# Designing a minibinder against an Actinomycetospora polyketide cyclase / dehydrase and lipid transport protein

Target sequence: MARNLTSWAVTADDVPPATAAFIRRQGTTRGLDRDPLAEVTHGLRVDEETMARRPVGPRSERHTTEMLLTPELLIISYRQGVDDTALHVDPNARVSFHRLDQLEVAKPTVGLAKRAPGALPTPPQSVVSVTSTPLGGAQRTTRHVAAGIGPEVTRFREALDAAVERCRPPSL

Starting binder: MSDPEINKLVQKYVKKTMKNPKAKKKLLKLVKNLEELDDFVQDLAIEVIKKLGITDPFERYQFRVNFVYNIYVELEKLEKQ

Predicted complex (target, then binder):
Amino acid sequence: MARNLTSWAVTADDVPPATAAFIRRQGTTRGLDRDPLAEVTHGLRVDEETMARRPVGPRSERHTTEMLLTPELLIISYRQGVDDTALHVDPNARVSFHRLDQLEVAKPTVGLAKRAPGALPTPPQSVVSVTSTPLGGAQRTTRHVAAGIGPEVTRFREALDAAVERCRPPSL
Amino acid sequence: MSDPEINKLVQKYVKKTMKNPKAKKKLLKLVKNLEELDDFVQDLAIEVIKKLGITDPFERYQFRVNFVYNIYVELEKLEKQ
Repeated sequence: MARNLTSWAVTADDVPPATAAFIRRQGTTRGLDRDPLAEVTHGLRVDEETMARRPVGPRSERHTTEMLLTPELLIISYRQGVDDTALHVDPNARVSFHRLDQLEVAKPTVGLAKRAPGALPTPPQSVVSVTSTPLGGAQRTTRHVAAGIGPEVTRFREALDAAVERCRPPSL
Repeated sequence: MSDPEINKLVQKYVKKTMKNPKAKKKLLKLVKNLEELDDFVQDLAIEVIKKLGITDPFERYQFRVNFVYNIYVELEKLEKQ
């Protein structure tokens, strides 16, 4: 499978208008009483394109994932396509809201990066995997984002880890 | 399909992959070339998704990334041996 994955830092204002409206509507439905995008401190957008190699079907598939960090929440949105000018999100768009005070972030696979040294010490794919009971959900849920590689991914991951630690209930 | 059912299926097929001698040997060879490793593991995930008949785009994405992540976890364990 041929894949093109691009990731970069975004602010709340960089979220396309249709996606921002979708996130706000879903936040209201899940019981938020404030704009979930108003306090975003860090954001990472990941666009992925896969090239279909089959003689039938679409030649490429595209989807976008955004991770948006606030002082209390991690917001993960998913949509098909990368068209920022669309008036509406696609029917397969999803968003989840994860409270940082109960969020478990899975360990990165840094050992592979040490094994295959190159000009850049990177894993083959940085995956952000988080587990919580999302707002409006009934069960602990794990969400995965293929975040890509690079300093913006590293910075986002460090901010996420720090935010989780700040929100962690005291042991004593 | 519920999130716990997806996670169980991912773990099942990661274990099957790591127990398959041809697949395991290929993975260990590819650890030296991370781009080729990623391409191979992504293709394995797509084959499993097709076998399981997962059609929802979001569920396919979640399964694929989960599977890929866990293959890398298993390979990291072997590198410590």

All structures and outcomes here come from computed predictions, and no affinity was measured.

## Step 1: P57->G

P57->G, in the binder's fourth helix, performed on par with the starting design in silico and was not kept. Proline had rested against target Q80 and N92. Glycine gave up those contacts and made a backbone hydrogen bond to target Y78, suggesting that the ring was dispensable.

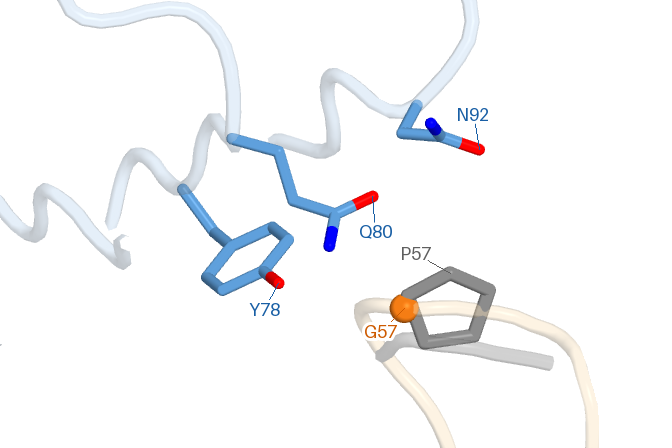
P57->G beside target Y78, Q80 and N92, with the old side chain gray, the new one orange and target residues blue. Throughout, dashed lines are the polar contacts of just the one model drawn; only those that persist from model to model count as bonds in the text.

## Step 2: N66->S

With N66->S in the fourth helix, the design outperformed the start in silico and became the running best. Serine still touched target H144 but lacked asparagine's hydrogen bond, so the local contacts did not explain the gain. The benefit may have been indirect: in the binder's first helix, P4 now met target Q139 and T141, and N7 bonded to the backbone of target T142.

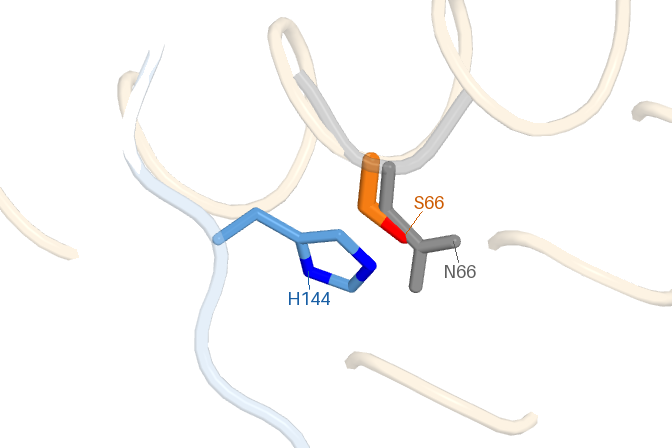
N66->S beside target H144.

## Step 3: D39->I, Q42->N, R60->N, R64->Y

These substitutions in the third and fourth helices underperformed the running best by a wide margin in silico and were dropped. Binder D39, R60 and R64 had formed salt bridges with target R53, E61 and E48, respectively, and their uncharged replacements could not. Binder N42 also lost target M1. Binder Y64 hydrogen-bonded to target R3, but this apparently did not offset the lost charge pairing.

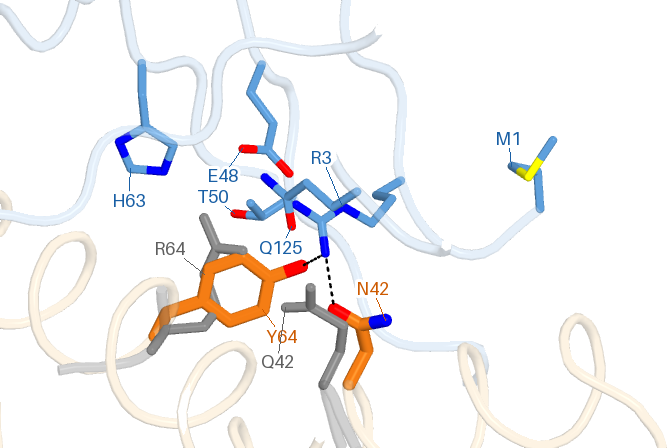
R64->Y and Q42->N near target M1, R3, E48 and T50.

## Step 4: E35->K, D39->E, F58->Y, E79->L

The variant drew level in silico, leaving the running best unchanged. Binder E39 preserved the salt bridge to target R53, while binder Y58 kept the aromatic contacts with target Y78, R94 and R143 and added a hydrogen bond to R143. Binder K35 lost touch with target T122, and binder L79 lay against target R115 without the former salt bridge. Gains and losses may have cancelled.

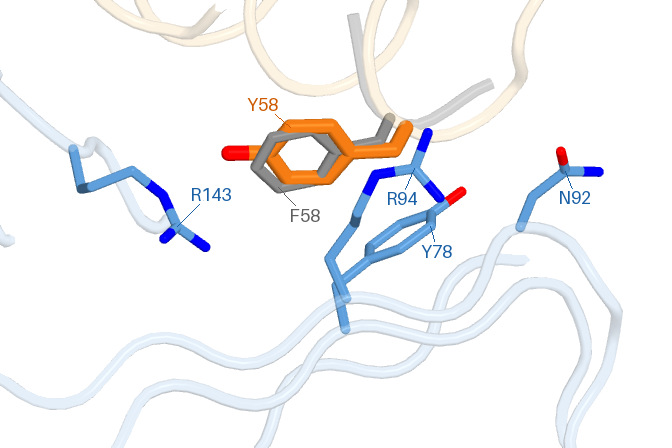
F58->Y among target Y78, R94 and R143.

## Step 5: L34->K, Q42->S, I46->V, E47->R

This third-helix set underperformed in silico and was discarded. Binder L34 had nestled against target L112 and P124, a nonpolar surface poorly suited to charged lysine, which only grazed the area. Binder S42 hydrogen-bonded to target R3 but lost target M1, which binder V46 still reached. Position 47 made no lasting contact either way. Lost hydrophobic packing was a plausible cause.

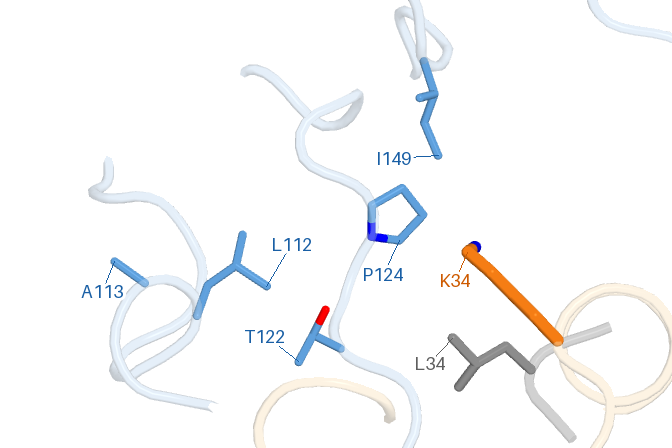
L34->K near target L112, T122 and P124.

## Step 6: D3->M, K50->D, Y72->F, E76->D

Together these outperformed the running best in silico and were carried forward. In the first helix, binder M3 replaced a salt bridge to target R143 with side-chain packing. Binder D50 lost lysine's contact with target V56. In the fourth helix, F72 extended its contacts from target L112 to P123 and P124, fitting a nonpolar ring to a nonpolar patch. Binder D76 hydrogen-bonded to the backbone of target G111 and L112, where glutamate had used V110 and G111. No substitution could be credited alone.

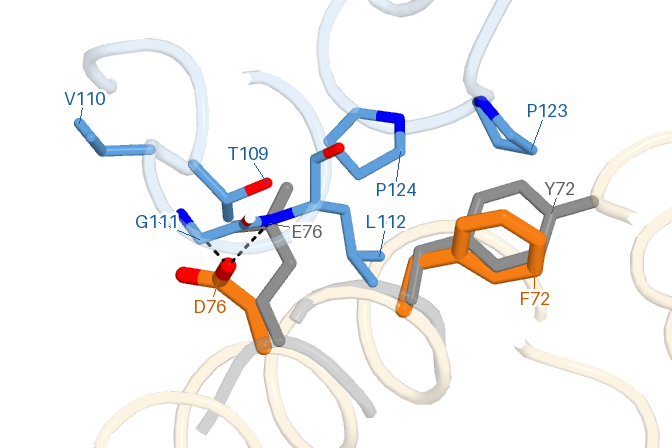
E76->D and Y72->F near target G111, L112, P123 and P124.

## Step 7: N7->Q, P57->M, S66->N, V68->H

In silico this combination underperformed heavily, and it was rejected. Binder Q7 lost asparagine's hydrogen bond to the backbone of target T142, and binder N66 reversed the earlier beneficial substitution while still bonding to target H144. Binder M57 and H68 added contacts with target E61 and Q125, respectively. These changes did not readily account for so large a drop.

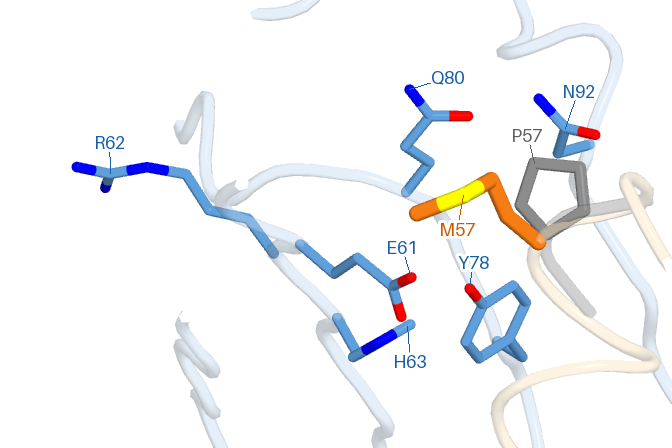
P57->M near target E61, Y78, Q80 and N92.

## Step 8: D39->Y, P57->T, R64->K, S66->E

The result was a tie in silico, so the running best stayed. Binder T57 added hydrogen bonds to target Y78 and N92, binder K64 kept the salt bridge to target E48, and binder E66 bonded to both the backbone and side chain of target H144. Binder Y39 leaned on target M1 and A2 but lost a bond to the M1 backbone. The new polar contacts brought no net predicted benefit.

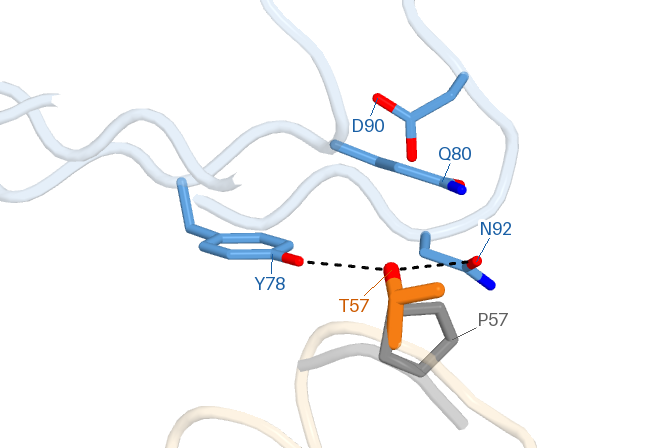
P57->T beside target Y78, Q80 and N92.

## Step 9: V31->T, V41->A, P57->G, E79->L

This design outperformed the running best in silico and replaced it. Binder T31, in the second helix, kept contact with target L112, while position 41 remained off the interface. Binder G57 retained the backbone bond to target Y78. Near the end of the fourth helix, L79 traded a salt bridge to target R115 for packing against both R115 and L112. Better coverage of that leucine may have helped, although P57->G alone and E79->L in step 4's combination had brought no gain.

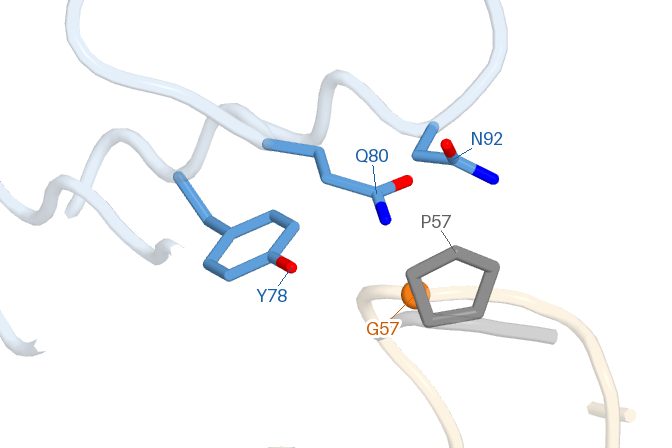
P57->G beside target Y78, Q80 and N92.

## Step 10: P4->R, K32->F, E35->G, R64->K

The group underperformed in silico and was set aside. Binder R4 hydrogen-bonded to target Q139 but lost T141, and position 32 remained peripheral. Binder G35 lost target L120, and glycine may also have loosened the third helix. Binder K64 kept the salt bridge to target E48 but no longer reached M1. The cost may have been spread across several small losses.

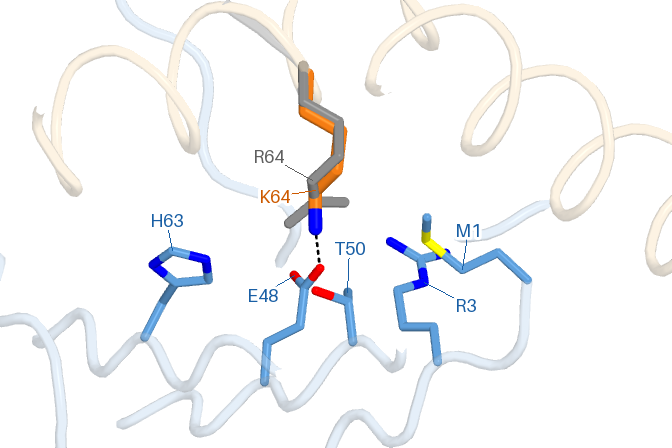
R64->K near target M1, R3 and E48.

## Step 11: L34->K, Q42->R, R60->Q, Y61->L

These four substitutions underperformed sharply in silico and were not adopted. Binder K34 abandoned target L112, A116, L120 and T122, touching P121 instead. Binder R42 placed a positive charge near target R3, and binder Q60 lost the salt bridge to target E61. Binder L61 still met target H63 and Y78 but had no hydroxyl to bond to the A146 backbone. Any of these could have contributed.

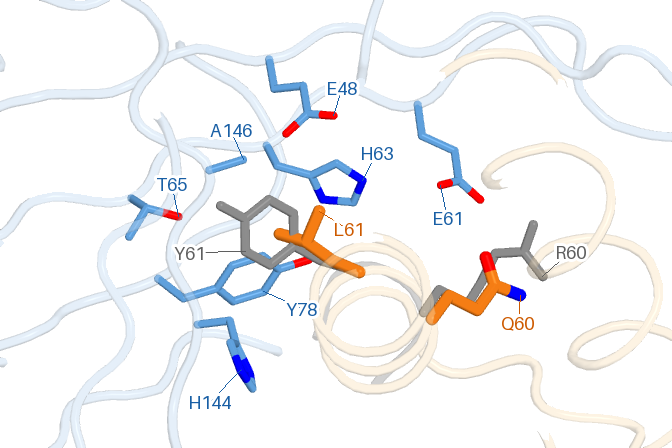
Y61->L and R60->Q near target E61, H63, Y78 and A146.

## Step 12: T31->I, D43->E, D50->E, Q62->Y

The running best was retained after this variant greatly underperformed it in silico. Binder I31 lost target L112. Binder E43 preserved its contacts with target M1 and R53, but binder E50 lost the salt bridge that D50 had by then formed with target R54. Binder Y62 bonded to the backbone of target T142 and H144, while binder Y61 and V65 lost contacts with target A146 and V127, respectively. The bulky ring may have displaced its neighbors.

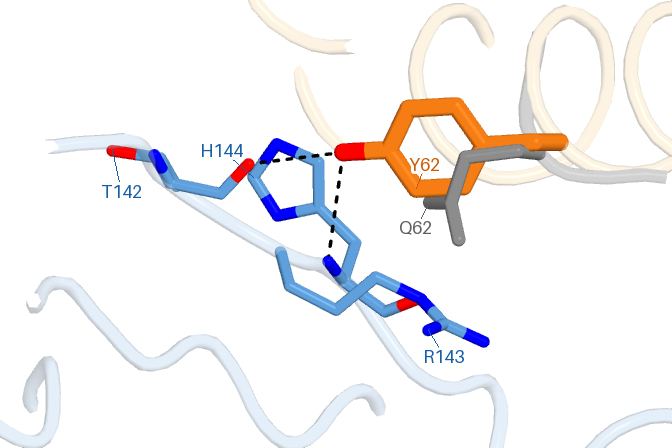
Q62->Y beside target T142, R143 and H144.

## Step 13: D38->F, F58->Q, V65->F, Y69->M

This set underperformed in silico and went no further. Binder F38 exchanged a salt bridge to target R3 for contacts with P123 and V127. Along the fourth helix, Q58 lost target R143, F65 lost target V127, and M69 lost target P124 and S129. The original shapes seemed to fit the target's strands better.

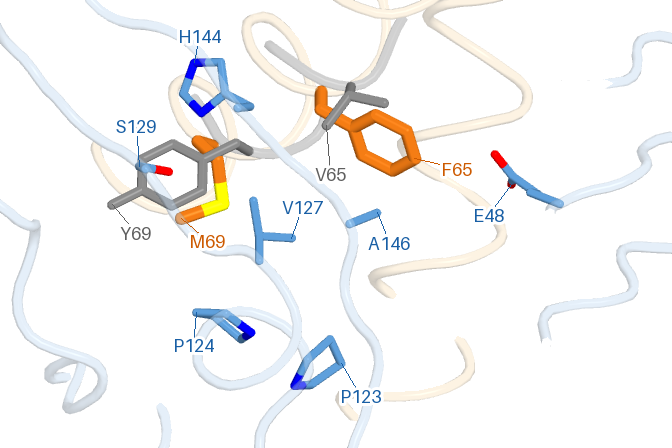
Y69->M and V65->F near target P124, V127, S129, H144 and A146.

## Step 14: I46->S, F58->R, Y61->F, L75->F

The variant underperformed severely in silico and was abandoned. It could not be placed reliably on the target, so its contacts were unknown. Previously, binder I46 had touched target M1, and binder L75 had only skimmed target L112. Binder R58 would have faced target R94 and R143, risking repulsion, and binder F61 lacked the hydroxyl for target A146. These explanations remained conjecture.

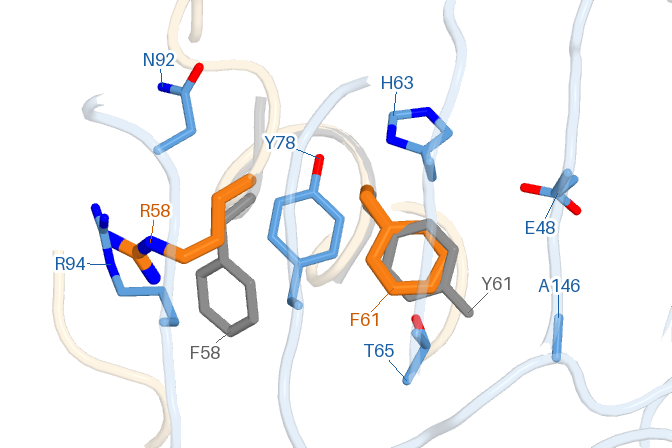
Y61->F and F58->R, laid onto the earlier design's pose, near target H63, Y78, R94 and A146.

## Step 15: D38->G, S66->G, L75->V, L79->I

These substitutions underperformed in silico and were left out. Binder G38 lost the salt bridge to target R3, and binder G66 lost the hydrogen bond to target H144. Both glycines may also have weakened their helices. Binder V75 and I79 kept much the same contacts around target L112 and R115, making them less likely causes.

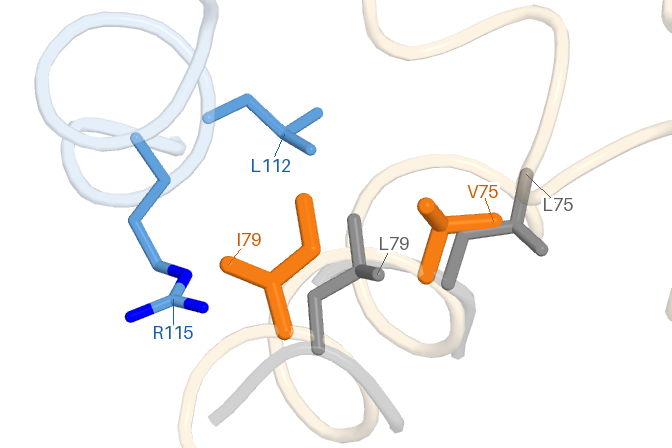
L79->I and L75->V near target L112 and R115.

## What the predictions favor

The overall best was the step 9 design, which far outperformed the start in silico and had a confidently predicted interface. It carried D3->M, V31->T, V41->A, K50->D, P57->G, N66->S, Y72->F, E76->D and E79->L.

Final binder: MSMPEINKLVQKYVKKTMKNPKAKKKLLKLTKNLEELDDFAQDLAIEVIDKLGITDGFERYQFRVSFVYNIFVELDKLLKQ

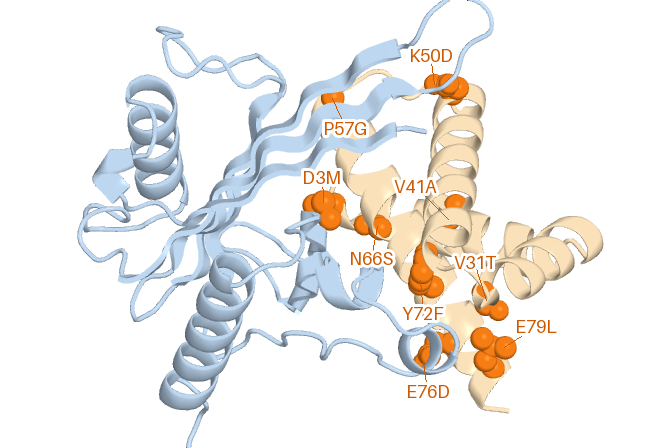
The final complex, with the target pale blue, the binder pale orange and side chains that differ from the start as orange spheres.

Most substitutions were tested in groups, so single-position preferences are inferences. The predictions favor a fourth helix that meets the target's strands with an aromatic ring at 58, tyrosines at 61 and 69, glutamine at 62 and a compact valine at 65. Serine at binder position 66 was the only individually demonstrated improvement, while position 57 tolerated glycine.

Around target L112, the predictions favor nonpolar side chains at binder positions 34, 72 and 79, with D76 bonding to the target backbone. Binder Q42 and I46 cover target M1. Acidic binder residues at 38, 39, 43, 50 and 56 complement target R3, R53, R54 and R94, while basic residues at 60 and 64 pair with target E61 and E48.

Changes to avoid, judging from the underperforming groups, are lysine at binder position 34, arginine at 42 or 58, bulky rings at 62 or 65, glycine at 35, 38 or 66, removal of the Y61 hydroxyl, and loss of several salt bridges at once.